# A minibinder against ribosomal protein bS6

The target is bS6, a protein of the small ribosomal subunit, from Desulfobulbaceae.

Target sequence: MRNYESVIIVRPSAGSEAELTGVIDKYSGVITAHEGEIGGVDRWGLKKLAYPISKETQGVYLLFRYTTSPDGIKELERLLRIDDRILKFLTVKLTGEEAPFTPSEDEGGNGDEEAAGDEAEGNDNNEDNGEDNA

The site lies mainly on its β-strands, where nonpolar side chains are bordered by charged ones. A 65-residue helical minibinder meets this surface with its second and third helices.

Starting design: GSEVIRKLKALGEENPPIRILIRYAENVLAGDPLYYSWEELYEWALIFGLEEAAEIVYEQYLKSQ

A model of the two together, with the target as the first chain:
Amino acid sequence: MRNYESVIIVRPSAGSEAELTGVIDKYSGVITAHEGEIGGVDRWGLKKLAYPISKETQGVYLLFRYTTSPDGIKELERLLRIDDRILKFLTVKLTGEEAPFTPSEDEGGNGDEEAAGDEAEGNDNNEDNGEDNA
Amino acid sequence: GSEVIRKLKALGEENPPIRILIRYAENVLAGDPLYYSWEELYEWALIFGLEEAAEIVYEQYLKSQ
Repeated sequence: MRNYESVIIVRPSAGSEAELTGVIDKYSGVITAHEGEIGGVDRWGLKKLAYPISKETQGVYLLFRYTTSPDGIKELERLLRIDDRILKFLTVKLTGEEAPFTPSEDEGGNGDEEAAGDEAEGNDNNEDNGEDNA
Repeated sequence: GSEVIRKLKALGEENPPIRILIRYAENVLAGDPLYYSWEELYEWALIFGLEEAAEIVYEQYLKSQ
């Protein structure tokens, strides 16, 4: 079991609160089905993309903090690649140097220091999503 | 190697996108086999809209060539 964080960018049409909760529940369930634990899911909100992804100029950002097995990572990323709601994702492995997947305290997690957030309303390009080509 | 980490930290570790970039950079420097690359990190810095971070990462990519 290792600590991971994944940034997941959701298509705006699937970004309403109810639909976003469904995305969160699905992928949290994938993690826990592989003996993982969810440390938290942060909703970063709707943000403009610096460049279009799959014709979208905005995306709804989620951050998952979790533990799981290597098999859990493979399955999570496989499912993310085929889910039409997901524009792009990135998983980082925490190497243990500072390894709270963090349920503990949210020290200023909901502060308001959004230093960079609002820029680029993106463009109206299409079909470039770098990740995989689902 | 750790210069890229120090430069990224100076942009504000409390900013969650910056923390993600730092953790990715640590994976690359540690030689993790998870297919992590400076080029991919640069792309994500741009996706997050973090131009200074993207420049820092690009300089590291050039050094790694």

Every structure and binding outcome described here is computed rather than measured. Substitutions always refer to the binder, and each candidate is built from the running best and compared with it.

## The two contacting helices

The first candidate is N15L+E26N+L46I. N15 and E26 have no steady target contact, while L46 in helix 3 grazes target A50 and Y51. On this prediction, the combination would make binding stronger, and it becomes the running best. I46 rests against target Y51 and N26 hydrogen-bonds to target E98, although binder Y36 loses a backbone hydrogen bond. L15 makes no steady contact. Better packing and the removal of a negative charge near E98 may both help, but neither is isolated.

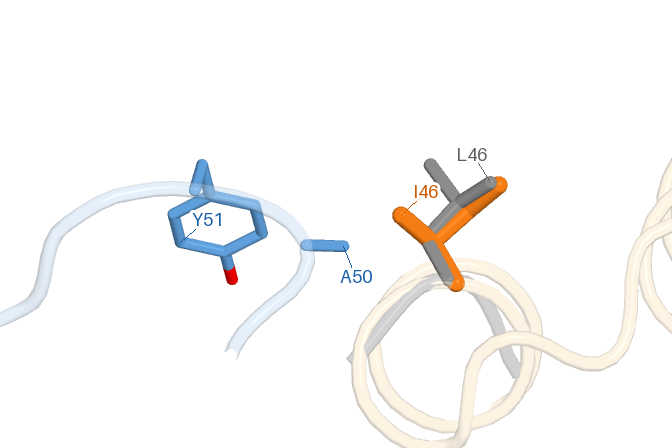
L46I beside target A50 and Y51, with the old side chain gray, the new one orange and target residues blue. These views use one predicted model apiece and draw its polar contacts as dashes; the text follows the consensus of the predictions, so the two can differ.

In Y36T+E43K+F48I, the loop residue Y36 only brushes the target, E43 hydrogen-bonds to target Y51 and pairs with K88, and F48 lies against target V7, W44 and Y61. Once these substitutions are introduced, the predicted interaction weakens sharply, with no reliable pose. A lysine facing K88 and a lost aromatic ring are both plausible causes.

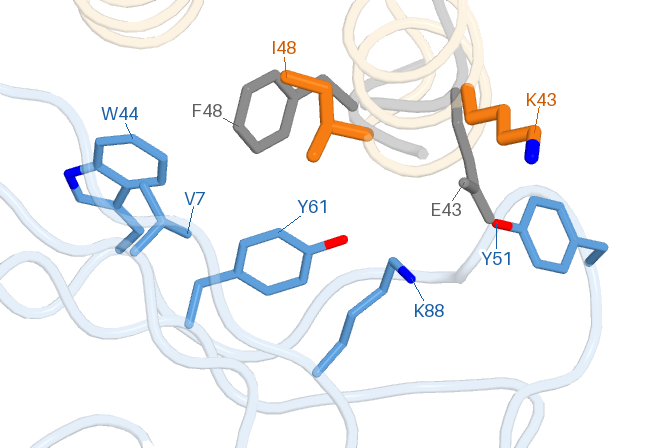
F48I and E43K laid onto the earlier pose, with target V7, W44, Y51, Y61 and K88.

R23I replaces a helix 2 arginine that forms salt bridges with target E5 and E98 and lies across V92 and L94. The binder carrying it is predicted to outperform the running best, and takes its place. I23 gives up the salt bridges but keeps contact with target V92, L94 and E98. A compact hydrophobic side chain probably suits the valine and leucine better.

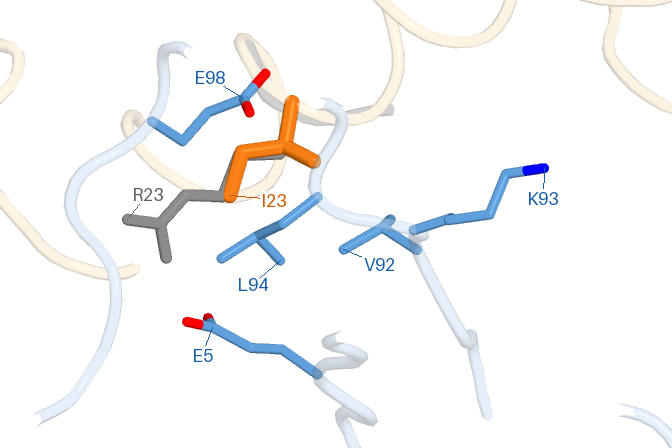
R23I among target E5, V92, K93, L94 and E98.

I20H+Y24M+Y36T alters I20, which sits on target E5, V7, L63 and V92; Y24, which covers target L90 and V92; and Y36, which grazes target T91. Predicted affinity decreases greatly, and no dependable pose emerges. Polar histidine may fit poorly on this largely nonpolar patch, though the other substitutions could contribute.

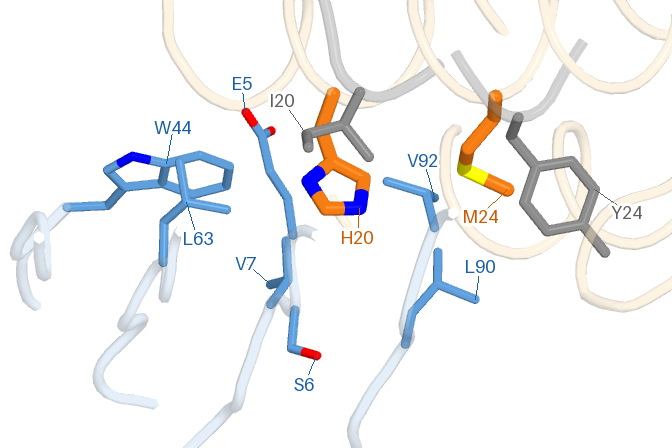
I20H and Y24M near target V7, W44, L63, L90 and V92.

P16L+I23L+I47R changes P16, on target W44; I23, on target V92, L94 and E98; and I47, on target Y51 and K88. The computed comparison strongly favors the running best, as the variant cannot be placed with confidence. Arginine beside target K88 could be repulsive, but three packing residues change at once.

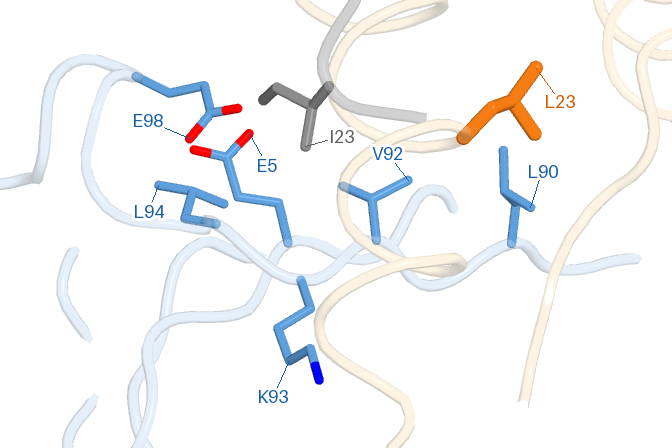
I23L laid onto the earlier pose, near target V92, L94 and E98.

## Helix 2 along the strands

R19S removes an arginine that, in the running best, forms a salt bridge with target E5. It is predicted to be highly unfavorable for binding. S19 has no steady contact, and the pose shifts. With isoleucine at position 23, R19 is probably needed as the charged partner of E5.

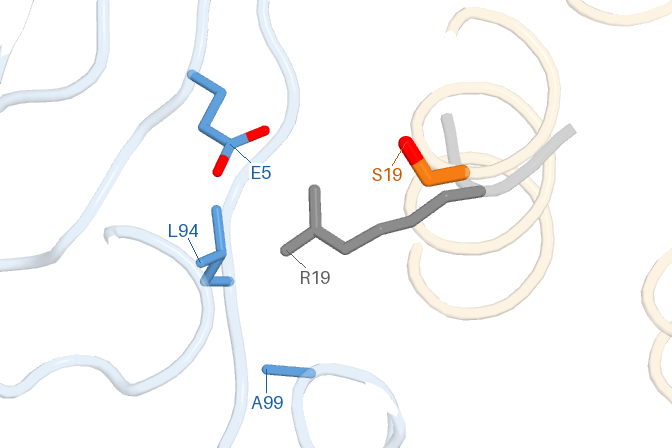
R19S with target E5, L94 and A99.

N27H replaces an asparagine that hydrogen-bonds to the backbone of target K93. On this prediction, it would make binding weaker. Yet H27 keeps that bond and adds packing on K93, while binder I47 gains a backbone hydrogen bond to target Y61. The contacts do not explain the loss.

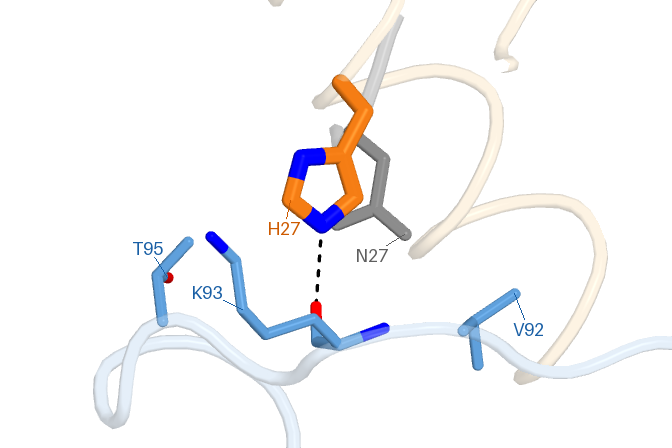
N27H beside target V92, K93 and T95.

I20L rearranges the branching of the side chain that sits on target E5, V7, L63 and V92. With it, the modelled interaction weakens. L20 retains target V7 and L63 and reaches W44, but leaves E5 and V92. Shape therefore seems to matter here as well as hydrophobicity.

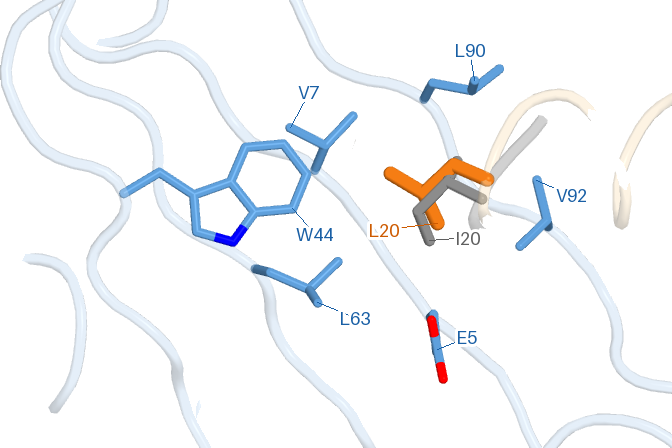
I20L among target E5, V7, W44, L63 and V92.

N27D returns to the asparagine bonded to the target K93 backbone. This binder is predicted to underperform the running best by a wide margin. D27 holds no steady contact. Asparagine and histidine can donate a hydrogen bond, whereas charged aspartate cannot, which suggests that the backbone needs a donor.

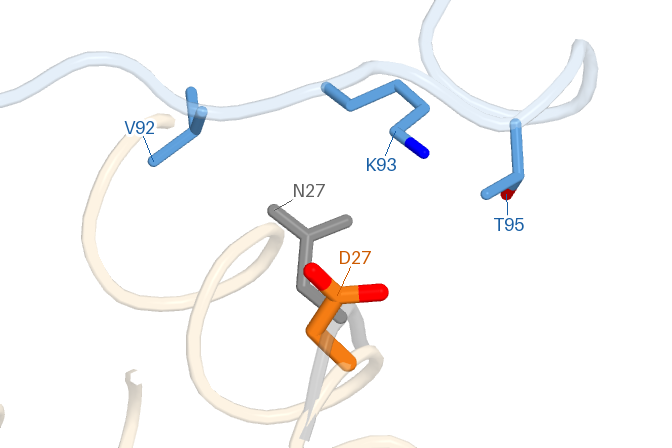
N27D beside target V92, K93 and T95.

## The aromatic residues of helix 3

W44Y changes the binder's tryptophan, which spans target I9, K88, F89 and L90. Expected affinity falls steeply, and the model finds no trustworthy pose. Tyrosine's single ring probably cannot cover the surface that the larger indole does.

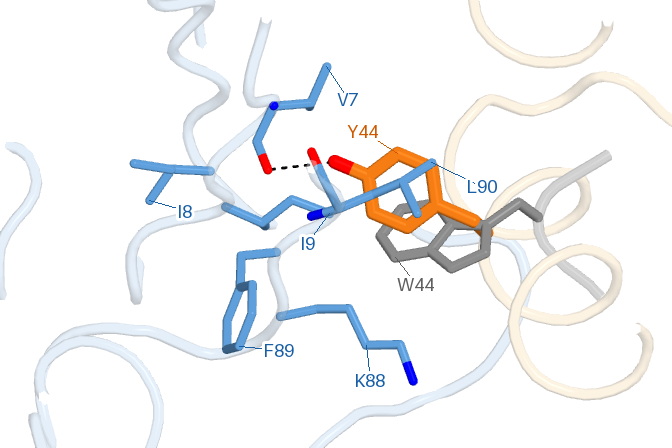
Binder W44Y against target V7, I9, K88, F89 and L90.

F48H replaces the ring lying among target V7, W44 and Y61. The predicted advantage goes heavily to the running best, and the variant's placement is uncertain. The smaller, polar imidazole is likely a poor match for these valine and aromatic neighbors.

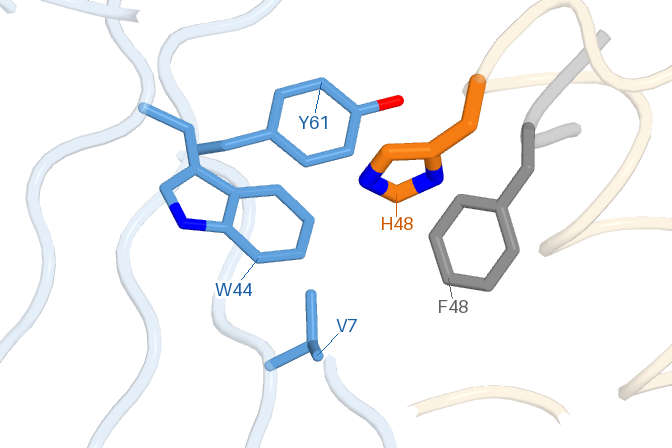
F48H among target V7, W44 and Y61.

## The rim and outlying positions

P17E replaces a proline near the start of helix 2 that rests on target W44. It is predicted to be favorable for binding and is carried forward. E17 still rests on that tryptophan, so the contacts leave the gain unexplained. Glutamate often stabilizes the first turn of a helix, which may play a part.

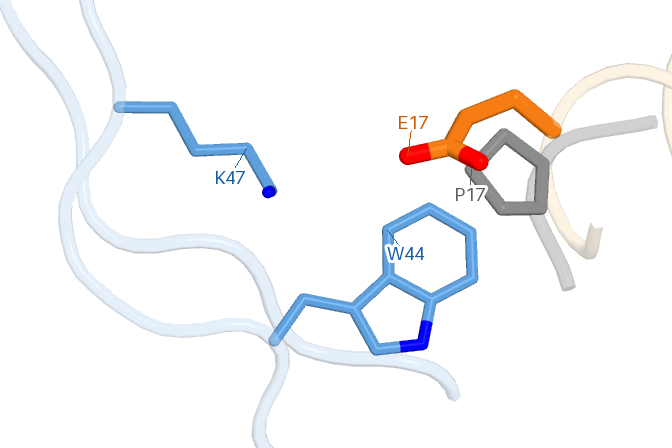
P17E near target W44 and K47.

N26K exchanges the asparagine hydrogen-bonded to target E98. On this prediction, binding would be essentially no different, and N26 stays. K26 forms salt bridges with target E97 and E98, and binder I20 gains contact with target L63. Ion pairs at the rim may add little because water competes for them.

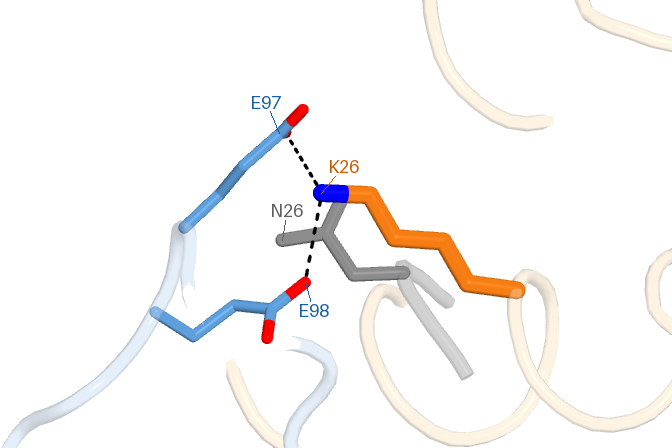
N26K with target E97 and E98.

I23R+N26K+G49R alters I23, on target V92, L94 and E98; N26, bonded to target E98; and G49, a loop residue without steady contact. The computed interaction weakens. R49 touches target A50, and K26 finds no lasting partner. R23 pairs with target E5 while R19 loses that salt bridge, so the two arginines may compete, although this candidate cannot separate the causes.

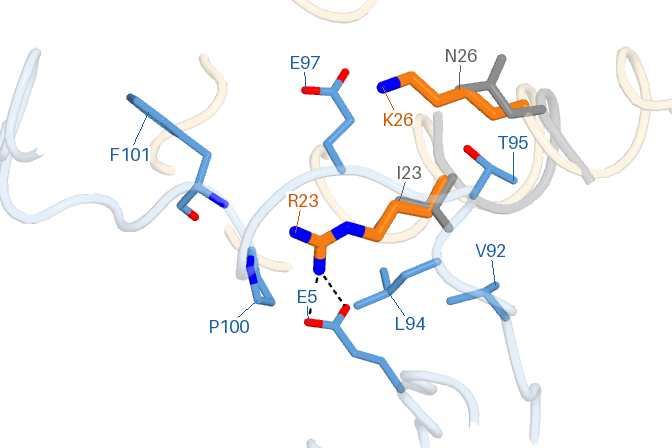
I23R and N26K near target E5, V92, L94 and E97.

K7R changes a helix 1 lysine with no steady target contact. The resulting binder roughly matches the running best in predicted binding and is not retained. R7 also stays clear of the target, as expected for a conservative change outside the interface, though binder I20 picks up target L63.

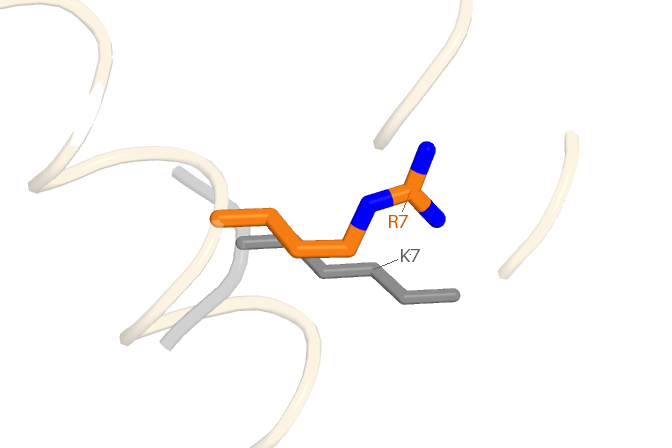
K7R, with no target residue close enough to be drawn.

N26K+L34M+Y61F combines the position bonded to target E98 with two that lack steady contact, binder L34 in a loop and binder Y61 in helix 4. Predicted affinity is about maintained, and the running best stands. None of the new residues engages the target steadily, and binder E43 loses its packing on target K88. The absence of K26's earlier salt bridges suggests that they are dispensable.

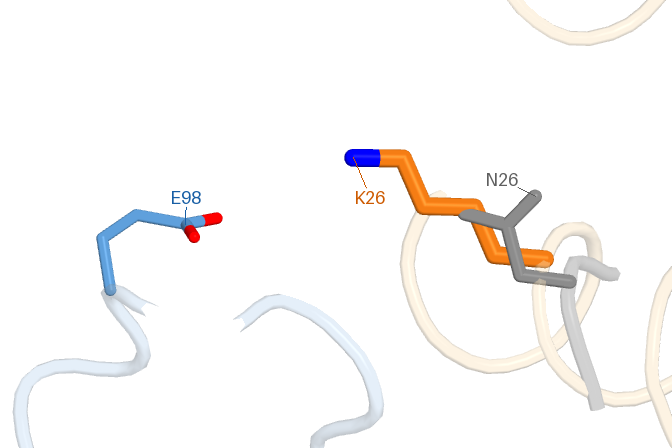
N26K beside target E98.

E17D+E40P+E43K replaces E17, on target W44; E40, which grazes target L90; and E43, which binds target Y51 and K88. The prediction gives the advantage to the running best. The pose shifts: D17 only skims target W44, P40 has no steady contact, and K43 merely brushes target N125. Binder E13 and R19 now reach target A99, with R19 also on F101. Charge reversal opposite K88 is a likely contributor, but proline could also disturb helix 3.

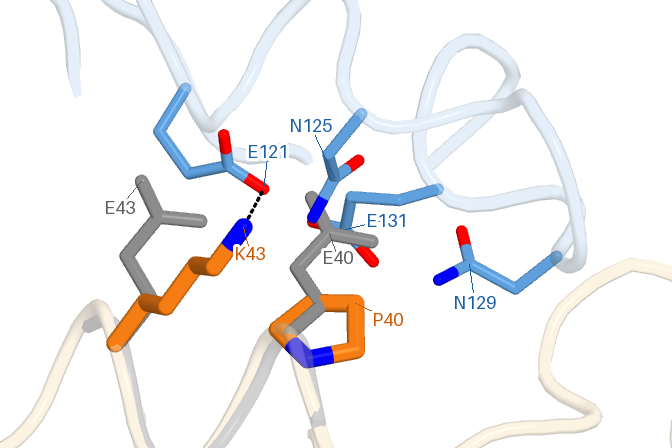
E43K and E40P with target E121, N125, N129 and E131, the old binder laid onto the new pose.

## What this surface asks of a binder

The overall best carries N15L+P17E+R23I+E26N+L46I. It is predicted to bind far better than the starting design, with a confidently modelled interface.

Final design: GSEVIRKLKALGEELPEIRILIIYANNVLAGDPLYYSWEELYEWAIIFGLEEAAEIVYEQYLKSQ

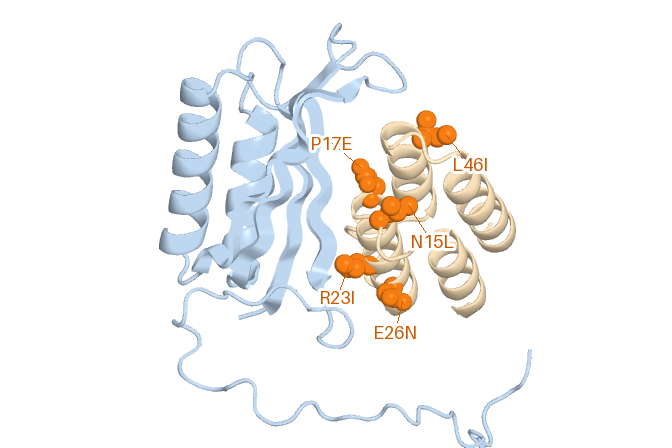
The final complex, with the target pale blue, the binder pale orange and side chains that differ from the start as orange spheres.

The predictions favor a hydrophobic center of closely fitting shapes. Binder W44 supplies a large ring over target I9 and K88 to L90, and F48 a nonpolar ring among target V7, W44 and Y61. Isoleucine is preferred to leucine at binder position 20, over target V7 and V92, and to arginine at 23, over target V92 and L94. Binder P16, Y24, I46 and I47 extend this packing, though none is tested alone.

Around that center, the predictions favor binder R19 opposite target E5, N27 at the target K93 backbone, and glutamate over proline at 17. An acidic residue at 43, facing target Y51 and K88, also appears useful, on evidence from combined substitutions only. Position 26 accepts asparagine or lysine, and the conservative changes tried away from the interface make little difference.

The models argue against smaller or more polar rings at binder positions 44 and 48, histidine or especially aspartate at 27, and loss of the arginine at 19. Less certainly, they also disfavor positive charges facing target K88.